# Fitting a minibinder to the strands and loops of a glycosyl hydrolase

The binder covers a patch of strands and loops on its target, a secreted glycosyl hydrolase from Planctomycetota. The strands offer small side chains, hydroxyl groups and accessible backbone, while glutamates, tyrosines and an arginine add charge and aromatic surface to the patch. All structures and binding effects described here are computed, and none has been measured.

The target sequence, which may be a single domain of the protein: MQRREMIKLVSSGFLAMMTRSLARAETAQQKKKVLFFTRNVGYYHDIVKRKDPNELSFAEQRFVEIAGDMDVEVVCTKDGRVFDQDLSGYDAFAFYCNGDLTQPNDANEPPMSATGKERLLAAVRGGKGFLGFHSTCGCWRTPGDLYANAPREKVDPFLRMLGAEFLAHGPQQEASLTLVSHRLPPIASLGIAEGVAFYDEWYSMKNFNPDMHVILVQETRYLEGDCYRRPPFPCTWARREGEGHVFFTSMGHTEDVWTSPIFATFVTAGLNWVLKNVNVDLPANFSRVTPQADVLPAPPSKK

The starting minibinder, 69 residues long: MKRRKRKAIRRLYREMRKFIKTKKGKRLVKFIIKALRFGDKKTAMRFASQLDKKDRKRVEKLLEKFFEA

Predicted structure:
Amino acid sequence: MQRREMIKLVSSGFLAMMTRSLARAETAQQKKKVLFFTRNVGYYHDIVKRKDPNELSFAEQRFVEIAGDMDVEVVCTKDGRVFDQDLSGYDAFAFYCNGDLTQPNDANEPPMSATGKERLLAAVRGGKGFLGFHSTCGCWRTPGDLYANAPREKVDPFLRMLGAEFLAHGPQQEASLTLVSHRLPPIASLGIAEGVAFYDEWYSMKNFNPDMHVILVQETRYLEGDCYRRPPFPCTWARREGEGHVFFTSMGHTEDVWTSPIFATFVTAGLNWVLKNVNVDLPANFSRVTPQADVLPAPPSKK
Amino acid sequence: MKRRKRKAIRRLYREMRKFIKTKKGKRLVKFIIKALRFGDKKTAMRFASQLDKKDRKRVEKLLEKFFEA
């Protein structure tokens, strides 16, 4: 390319780049849109039950409020057929779900199809965000022994995307949580240097994806219940699934949790991650901060 | 756990029980005492930090005094 042609190309490219930069700045202020899916199969969590069919459940209302404070639009549904439709209008999905979502439930909410499950996972790999709450780690089930980890390739594809799988839970109680990362805004604004105690229905989990960036570690020493007789493990994390950003927290069982400023801060952090609102480096730290997380409790026994 | 430590923890428990009256506070005191029995200062302070502001300030003072002894 001759020098004159090079100068011409540089000048034209600069103007086009400036125009595209202004268009991207304007687009970046456009509202992000999240689909909040709350279909439960088997046990139906009270926090997502709509007591009046014309009104949102407590968790749906709180999520809309938290997201609204971030100028994020939320579409709430319990209809699994949404995943058979065009998903291009959503920037992320949020789930508060339980059980095999491809099966019928007592509430007669249309199930997700097998194709819908594959479409959801492909959308996340393609760049859409995923935010999971509480019992969502109990959606579907990896085949095999309940009290055993499976090889990574055998873990249910949804649970593998999420980063872990439900094993069991004990009673509602305070847990000691260790905060191992402040990187994701607005977590640092909590003013919590090293950890916090928090009242919830705490899980025991398995089949952890080691590529996660752990944020909260669930300490197990003082938790009451046999399912916690194991080393500490992650209860809140961020990870990548292809081009998509995934966030999970096991918190969220009750109205008191959903009104907590601590919980709201982690939901806001999750939305920032899954919507790509922030440019932060979240390297994998699972093996460093929870080196024994794959050690599971003994199965229940009667002696 | 040494006899002296057990006695001191029991006295601390009774002291906290004198002014902590809420259901939440009573749960937290139980966990604070559990952590102290394991010599786990960090976790005891973590549970104490969740007390209501008035009770929290008093309990944190008691715990700091306990750890200095």
């Amino acid at each position: 390319m001759q020098r004159r042609e090079m100068i011409k190309l540089v000048s034209s490219g600069f103007l086009a780049m400036m125009t595209r930069s202004l268009a991207r700045a304007e687009t970046a202020q456009q509202k992000k849109k999240v689909l909040f899916f709350t279909r439960n199969v088997g046990y139906y969590h009270d926090i997502v039950k709509r007591k009046d069919p014309n009104e949102l459940s407590f968790a749906e209302q709180r999520f809309v409020e938290i997201a609204g404070d971030m100028d994020v639009e939320v579409v709430c549904t319990k209809d699994g057929r949404v995943f058979d439709q065009d998903l291009s209008g959503y920037d992320a999905f949020a789930f508060y779900c339980n059980g095999d979502l491809t099966q019928p439930n007592d509430a007669n909410e249309p199930p997700m199809s097998a194709t819908g499950k594959e479409r959801l996972l492909a959308a996340v790999r393609g760049g859409k965000g995923f935010l999971g709450f509480h019992s969502t780690c109990g959606c579907w089930r990896t085949p095999g022994d309940l009290y055993a980890n499976a090889p990574r390739e055998k873990v249910d594809p949804f649970l593998r995307m999420l980063g872990a799988e439900f094993l069991a839970h004990g009673p509602q109680q305070e847990a000691s949580l260790t905060l191992v990362s402040h990187r994701l805004p607005p977590i640092a604004s909590l003013g919590i240097a090293e950890g916090v105690a928090f009242y919830d229905e705490w899980y025991s989990m398995k089949n952890f994806n080691p590529d996660m960036h752990v944020i909260l570690v669930q300490e197990t020493r003082y938790l009451e219940g046999d399912c916690y007789r194991r080393p500490p493990f992650p209860c809140t994390w961020a990870r990548r699934e292809g081009e998509g950003h995934v966030f999970f927290t096991s918190m969220g069982h009750t109205e008191d949790v959903w009104t907590s400023p601590i919980f709201a801060t982690f939901v806001t952090a999750g939305l920032n991650w899954v919507l790509k609102n922030v440019n932060v480096d979240l390297p994998a730290n699972f093996s460093r901060v929870t080196p024994q997380a794959d050690v599971l409790p003994a199965p229940p026994s009667k002696k | 756990m040494k006899r002296r430590k057990r006695k001191a923890i029991r006295r601390l428990y009774r002291e906290m029980r004198k002014f902590i009256k809420t259901k939440k506070g009573k749960r937290l005191v139980k966990f604070i005492i559990k952590a102290l029995r394991f010599g786990d200062k960090k976790t005891a302070m973590r549970f104490a930090s969740q007390l209501d502001k008035k009770d929290r300030k008093r309990v944190e003072k008691l715990l700091e005094k306990f750890f200095e002894a």

At the start, the binder's helix 2 lies against target Glu174, Tyr199, Arg221, Tyr222 and Glu224. A loop carrying binder Asp40 leads into helix 3, which crosses the target strands around Ser176 and Ala197. Each mutant is made from the current lead, meaning the best design so far, and is compared with it.

## Helix 2 and the target's tyrosines

Is the binder predicted to attach better after Arg27Lys and Phe38Tyr? No, it is predicted to attach far less well, and the starting design remains the current lead. Binder Arg27 forms a salt bridge with target Glu174 and rests against Tyr199, whereas lysine only grazes Tyr199. Tyrosine at binder position 38 keeps the packing against target Arg221 and Tyr222. The lost arginine contacts are the likelier cause, although the two mutations are not separated.

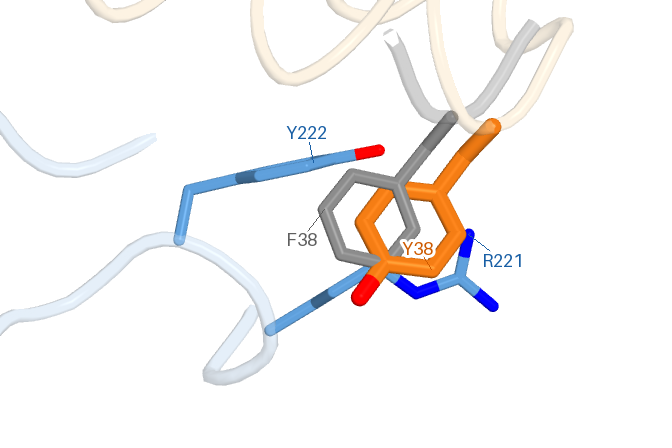
Phe38Tyr beside target Arg221 and Tyr222, with the old side chain in gray, the new one in orange and target residues in blue. Here and below, any dashes link polar atoms that lie close in one sampled model; some don't hold up in repeat predictions, and the text doesn't count them.

## Helix 3 across the strands

Weaker or stronger in the prediction: the binder with Arg46His and Gln50Arg? Much weaker, so neither mutation is kept. In the current lead, Arg46 hydrogen-bonds to target Ser176, Thr178 and the backbone of Leu177 while lying along Gly195 and Val196. Binder Gln50 touches target Ala197. Histidine may be a poor fit for this stretch of strand, but the mutant cannot be placed reliably on the target, so its contacts are unknown.

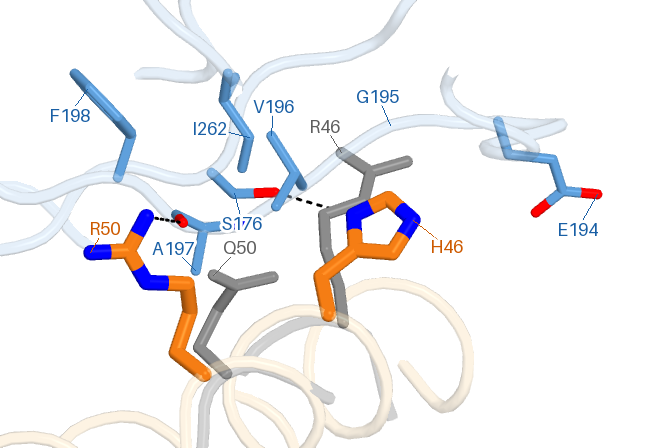
Arg46His and Gln50Arg near target Ser176 and the stretch from Glu194 to Phe198.

Does Arg46Thr reduce the binder's computed affinity? Yes, it does, and the mutation is dropped. Threonine still touches target Gly195 and Val196 but makes none of arginine's hydrogen bonds. Elsewhere, binder Phe47 gains contact with target Ala175 and Ser176, and binder Lys30 loses its salt bridge to target Glu224. A side chain this short probably offers too little packing to make up for the missing bonds.

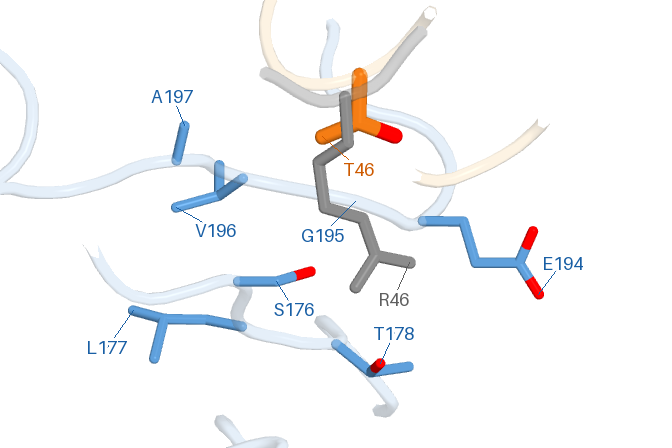
Arg46Thr facing target Ser176, Thr178, Gly195 and Val196.

## The contact faces of helices 2 and 3 and their connecting loop

After Phe38Leu and Lys42Met, does the modelled binder hold the target better than before? No, it holds less well, and the current lead stands. Binder Leu38 still meets target Arg221 and Tyr222, and Met42 lies against target Glu194 as lysine did. Binder Asp40 gains a salt bridge to target Arg221, while the one from binder Lys30 to target Glu224 disappears. Removing a positive charge near a glutamate could be costly, but either mutation may be responsible.

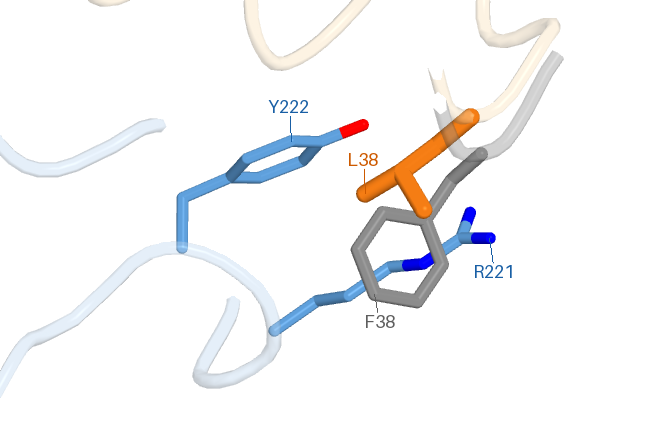
Phe38Leu next to target Arg221 and Tyr222.

Is binding expected to be weaker or stronger with Phe31Lys and Lys42Glu? Far weaker, and both are discarded. In the current lead, Phe31 rests on target Glu174 and Lys42 on target Glu194. The mutant has no dependable bound arrangement. Glutamate at position 42 might be repelled by the acidic target loop, and lysine might be a poor substitute for nonpolar packing at 31, but neither idea can be checked against new contacts.

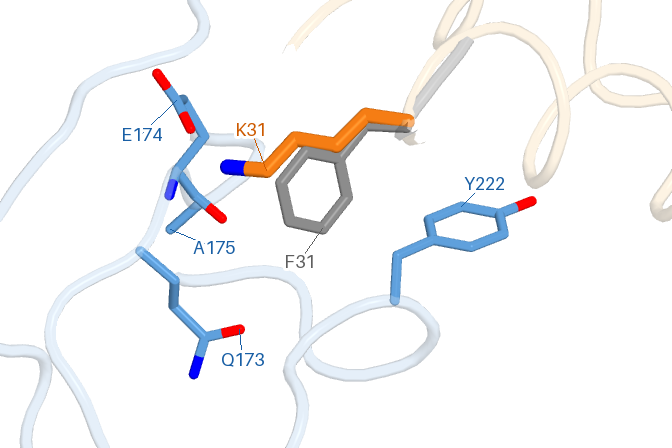
Phe31Lys, laid onto the earlier design's pose, with target Gln173, Glu174, Ala175 and Tyr222.

Do Ala35Met and Arg46Phe lower the predicted affinity? Yes, sharply, so the current lead is unchanged. Binder Ala35 sits against target Tyr222, where methionine may be too bulky. Phenylalanine cannot reproduce the hydrogen bonds from binder Arg46 to the target strands, and its rigid ring may fit them poorly. The mutant's position on the target is too uncertain to show which change matters more.

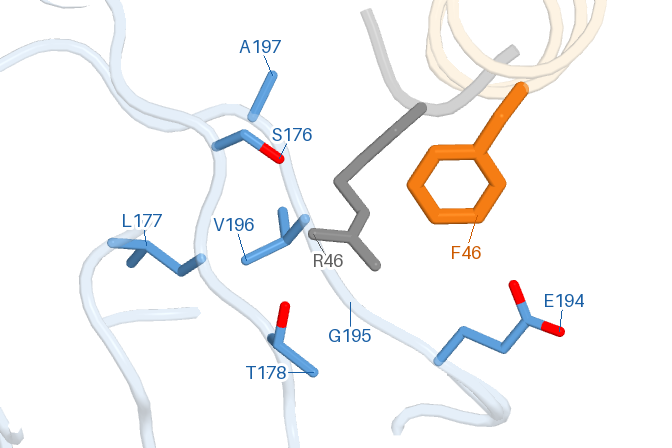
Arg46Phe beside target Ser176 to Thr178 and Glu194 to Ala197.

Should the binder be expected to attach better with Asp40Ser and Arg46Lys? No, predicted attachment is much poorer, and neither mutation goes forward. Binder Asp40 both touches and hydrogen-bonds to target Tyr222, which the shorter serine might not reach. Lysine keeps the charge of binder Arg46 but lacks its broad, flat hydrogen-bonding group. No trustworthy complex emerges, so the result shows only that a positive charge at 46 is not enough in this pair.

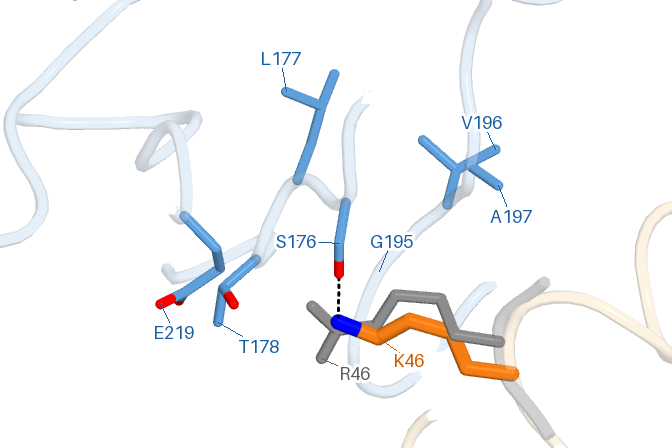
Arg46Lys with target Ser176, Leu177, Thr178 and Glu219 among the surrounding residues.

Weaker or stronger, as modelled: the binder with Phe38Asn and Lys42Arg? Stronger, and this mutant becomes the current lead. Asparagine maintains the packing against target Arg221 and Tyr222, so that contact does not require an aromatic ring. Binder Arg42 brushes target Thr178 and Glu219, where lysine lay against Glu194. A small polar residue may suit the loop surface, and arginine may reach nearby acidic groups more readily. These modest contact changes do not reveal which mutation earns the gain.

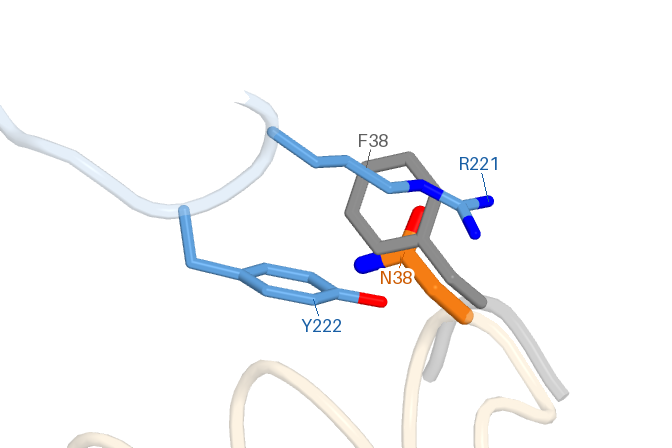
Phe38Asn alongside target Arg221 and Tyr222.

## Around target Glu174 and Ala197

Does Arg27Ile reduce the expected affinity for the target? Yes, by a large margin, so arginine stays. Binder Arg27 packs against target Glu174 and Tyr199 and forms a salt bridge with the glutamate, while isoleucine makes no lasting contact with the target. Together with the earlier lysine mutant, this suggests that the position benefits from arginine's reach and flat charged end, which neither a hydrocarbon nor a simple positive charge replaces.

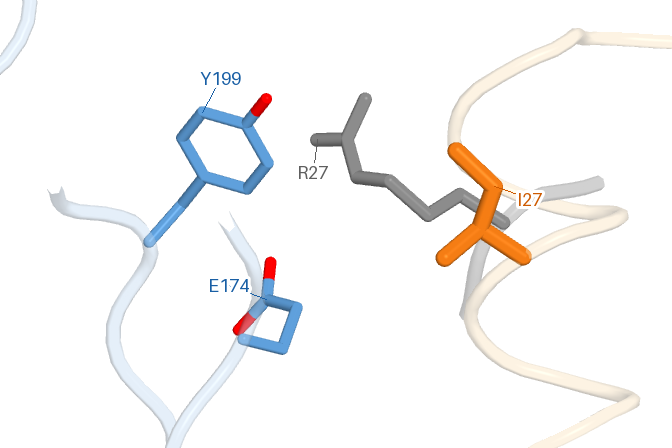
Arg27Ile opposite target Glu174 and Tyr199.

With Ala8Leu and Gln50Arg, is the binder computed to attach better than before? Yes, it is, and both mutations enter the current lead. Binder position 8, in helix 1, has no persistent target contact with either side chain. Arg50 touches target Ala197 and hydrogen-bonds to its backbone, just as Gln50 does by this stage, so the contacts leave the gain unexplained. Since Gln50Arg is acceptable here, suspicion for its earlier poor showing falls on its partner, Arg46His.

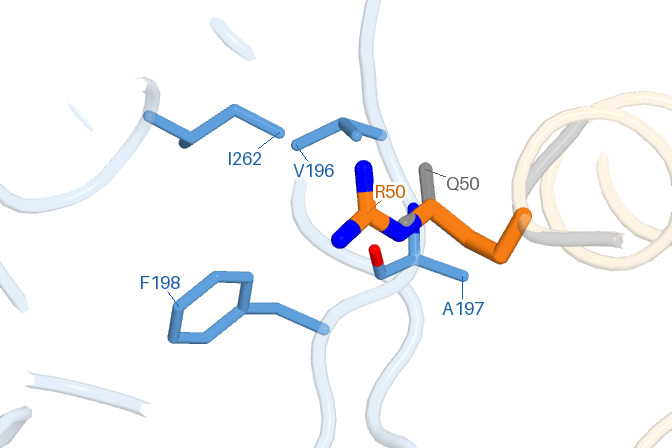
Gln50Arg near target Val196, Ala197, Phe198 and Ile262.

Does Phe31Leu make predicted binding weaker or stronger? Stronger, and Leu31 is carried forward. Like phenylalanine, leucine on helix 2 lies against target Glu174, but its neighbours adjust. Binder Arg50 trades its hydrogen bond to the backbone of target Ala197 for packing and a salt bridge with Glu174, and binder Phe47 gains contact with target Tyr222. Binder Asp40 loses a salt bridge to target Arg221, and binder Arg42 loses contact with target Glu194. The smaller side chain plausibly lets both helices settle more snugly around Glu174.

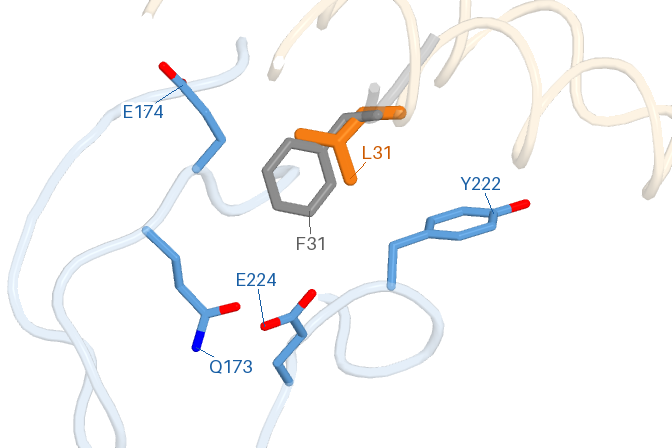
Phe31Leu among target Gln173, Glu174, Tyr222 and Glu224.

## The outskirts of helix 2 and the target's loops

Does Lys23Pro cost the binder any modelled affinity? No, it leaves it about as it is, and the current lead keeps its lysine. Neither residue at binder position 23 makes steady contact with the target. Proline usually disrupts a helix but is often tolerated near its beginning, which may be the situation here in helix 2.

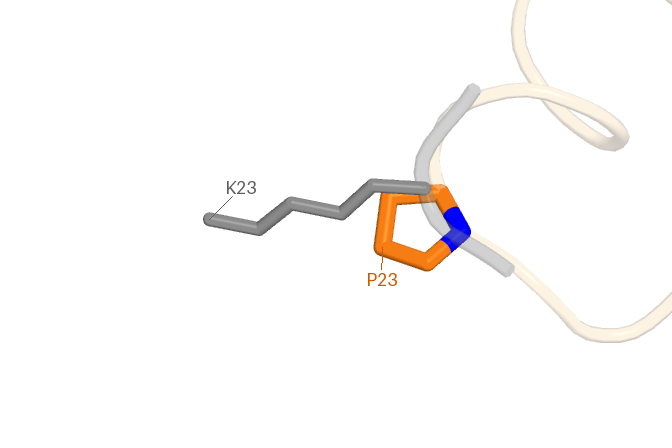
Lys23Pro, with no target residue close enough to be drawn.

Is attachment predicted to improve after Ala35Leu and Arg42Asn? No, it becomes far poorer, and the pair is set aside. Binder Leu35 presses on target Tyr222, which alanine now only skims. Asn42 gives up the salt bridge that Arg42 makes with target Glu219 and scarcely reaches Glu194. Binder Arg46 also loses its hold on target Leu177 and Thr178, although binder Phe47 and Arg50 gain some packing on the strands. Added bulk at 35 may shift the binder, the lost charge at 42 may loosen it, or both may contribute.

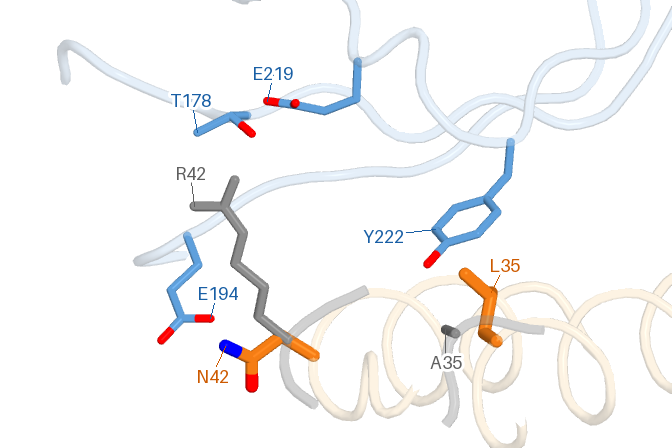
Arg42Asn and Ala35Leu with target Thr178, Glu194, Glu219 and Tyr222.

## The middle of helix 3

Weaker or stronger, by computation: the binder with Asn38His and Phe47Val? Neither, so the current lead is retained. Histidine at binder position 38 touches the same target Arg221 and Tyr222. Valine keeps the contact of Phe47 with target Ala197 but not those with Glu174 and Tyr222, and binder Arg50 also lets go of Glu174. New packing may compensate, as binder Arg27, Leu31 and Arg42 meet target Glu174, Tyr222 and Glu194, respectively.

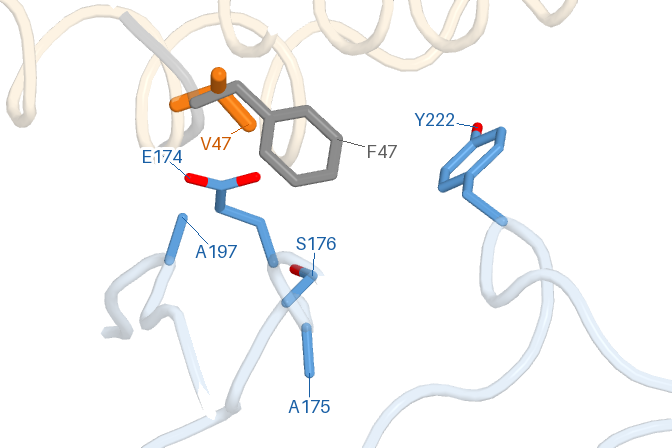
Phe47Val amid target Glu174, Ala175, Ser176, Ala197 and Tyr222.

Does Arg46Leu reduce the binder's predicted affinity? No, it stays about the same, and the mutation is not adopted. In the current lead, Arg46 hydrogen-bonds to target Ser176, Thr178 and the backbones of Leu177 and Glu194, and forms a salt bridge with Glu194. Leucine retains only the packing against target Gly195 and Val196. Binder Phe47 and Arg50 gain other strand contacts, though Arg50 stops packing against target Glu174 and binder Arg42 loses its bridge to target Glu219. Leucine's nonpolar bulk may offset the lost bonds better than threonine's does, but the two mutations are made in different designs.

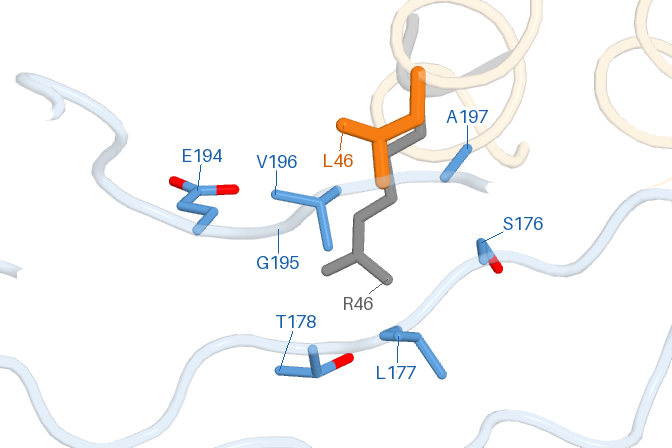
Arg46Leu over target Ser176, Thr178, Glu194, Gly195 and Val196.

## The interface as a whole

The best design overall carries Ala8Leu, Phe31Leu, Phe38Asn, Lys42Arg and Gln50Arg. It is predicted to bind far better than the starting design, and its interface is modelled with confidence.

Its sequence: MKRRKRKLIRRLYREMRKFIKTKKGKRLVKLIIKALRNGDKRTAMRFASRLDKKDRKRVEKLLEKFFEA

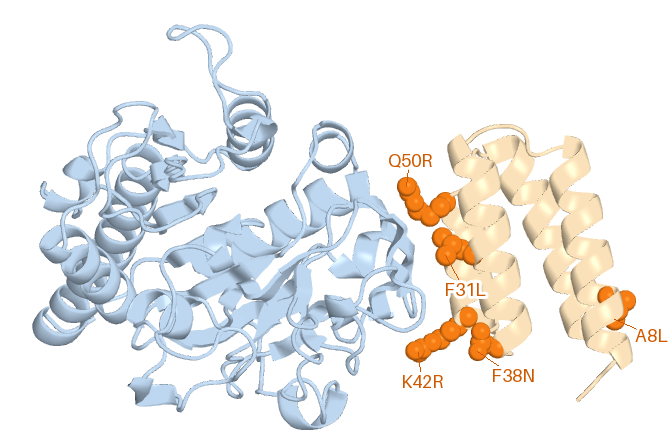
The whole final complex, with the target in pale blue, the binder in pale orange and the side chains that differ from the start as orange spheres.

The predictions favor a binder that meets this target's glutamates with arginines and places moderate nonpolar side chains between them. On helix 2, the clearest preferences are arginine at 27, which in the final complex lies against target Tyr199, and leucine over phenylalanine at 31, against target Glu174. On helix 3, Arg42 pairs with target Glu219 and Arg50 with target Glu174, though each arrives with a second mutation and cannot claim sole credit.

Over the target strands, binder position 46 does well with arginine's hydrogen bonds or, in the final design, leucine's packing. Phe47 adds nonpolar contact, with valine tolerated alongside His38. Around target Tyr222, the favored design keeps a small Ala35 and polar Asn38, Asp40 and Thr43.

The predictions argue against isoleucine at 27 and threonine at 46. Less directly, because the evidence comes from paired mutations, they also discourage lysine at 27 or 31, extra bulk at 35, loss of the positive charge at 42, and histidine, phenylalanine or lysine at 46.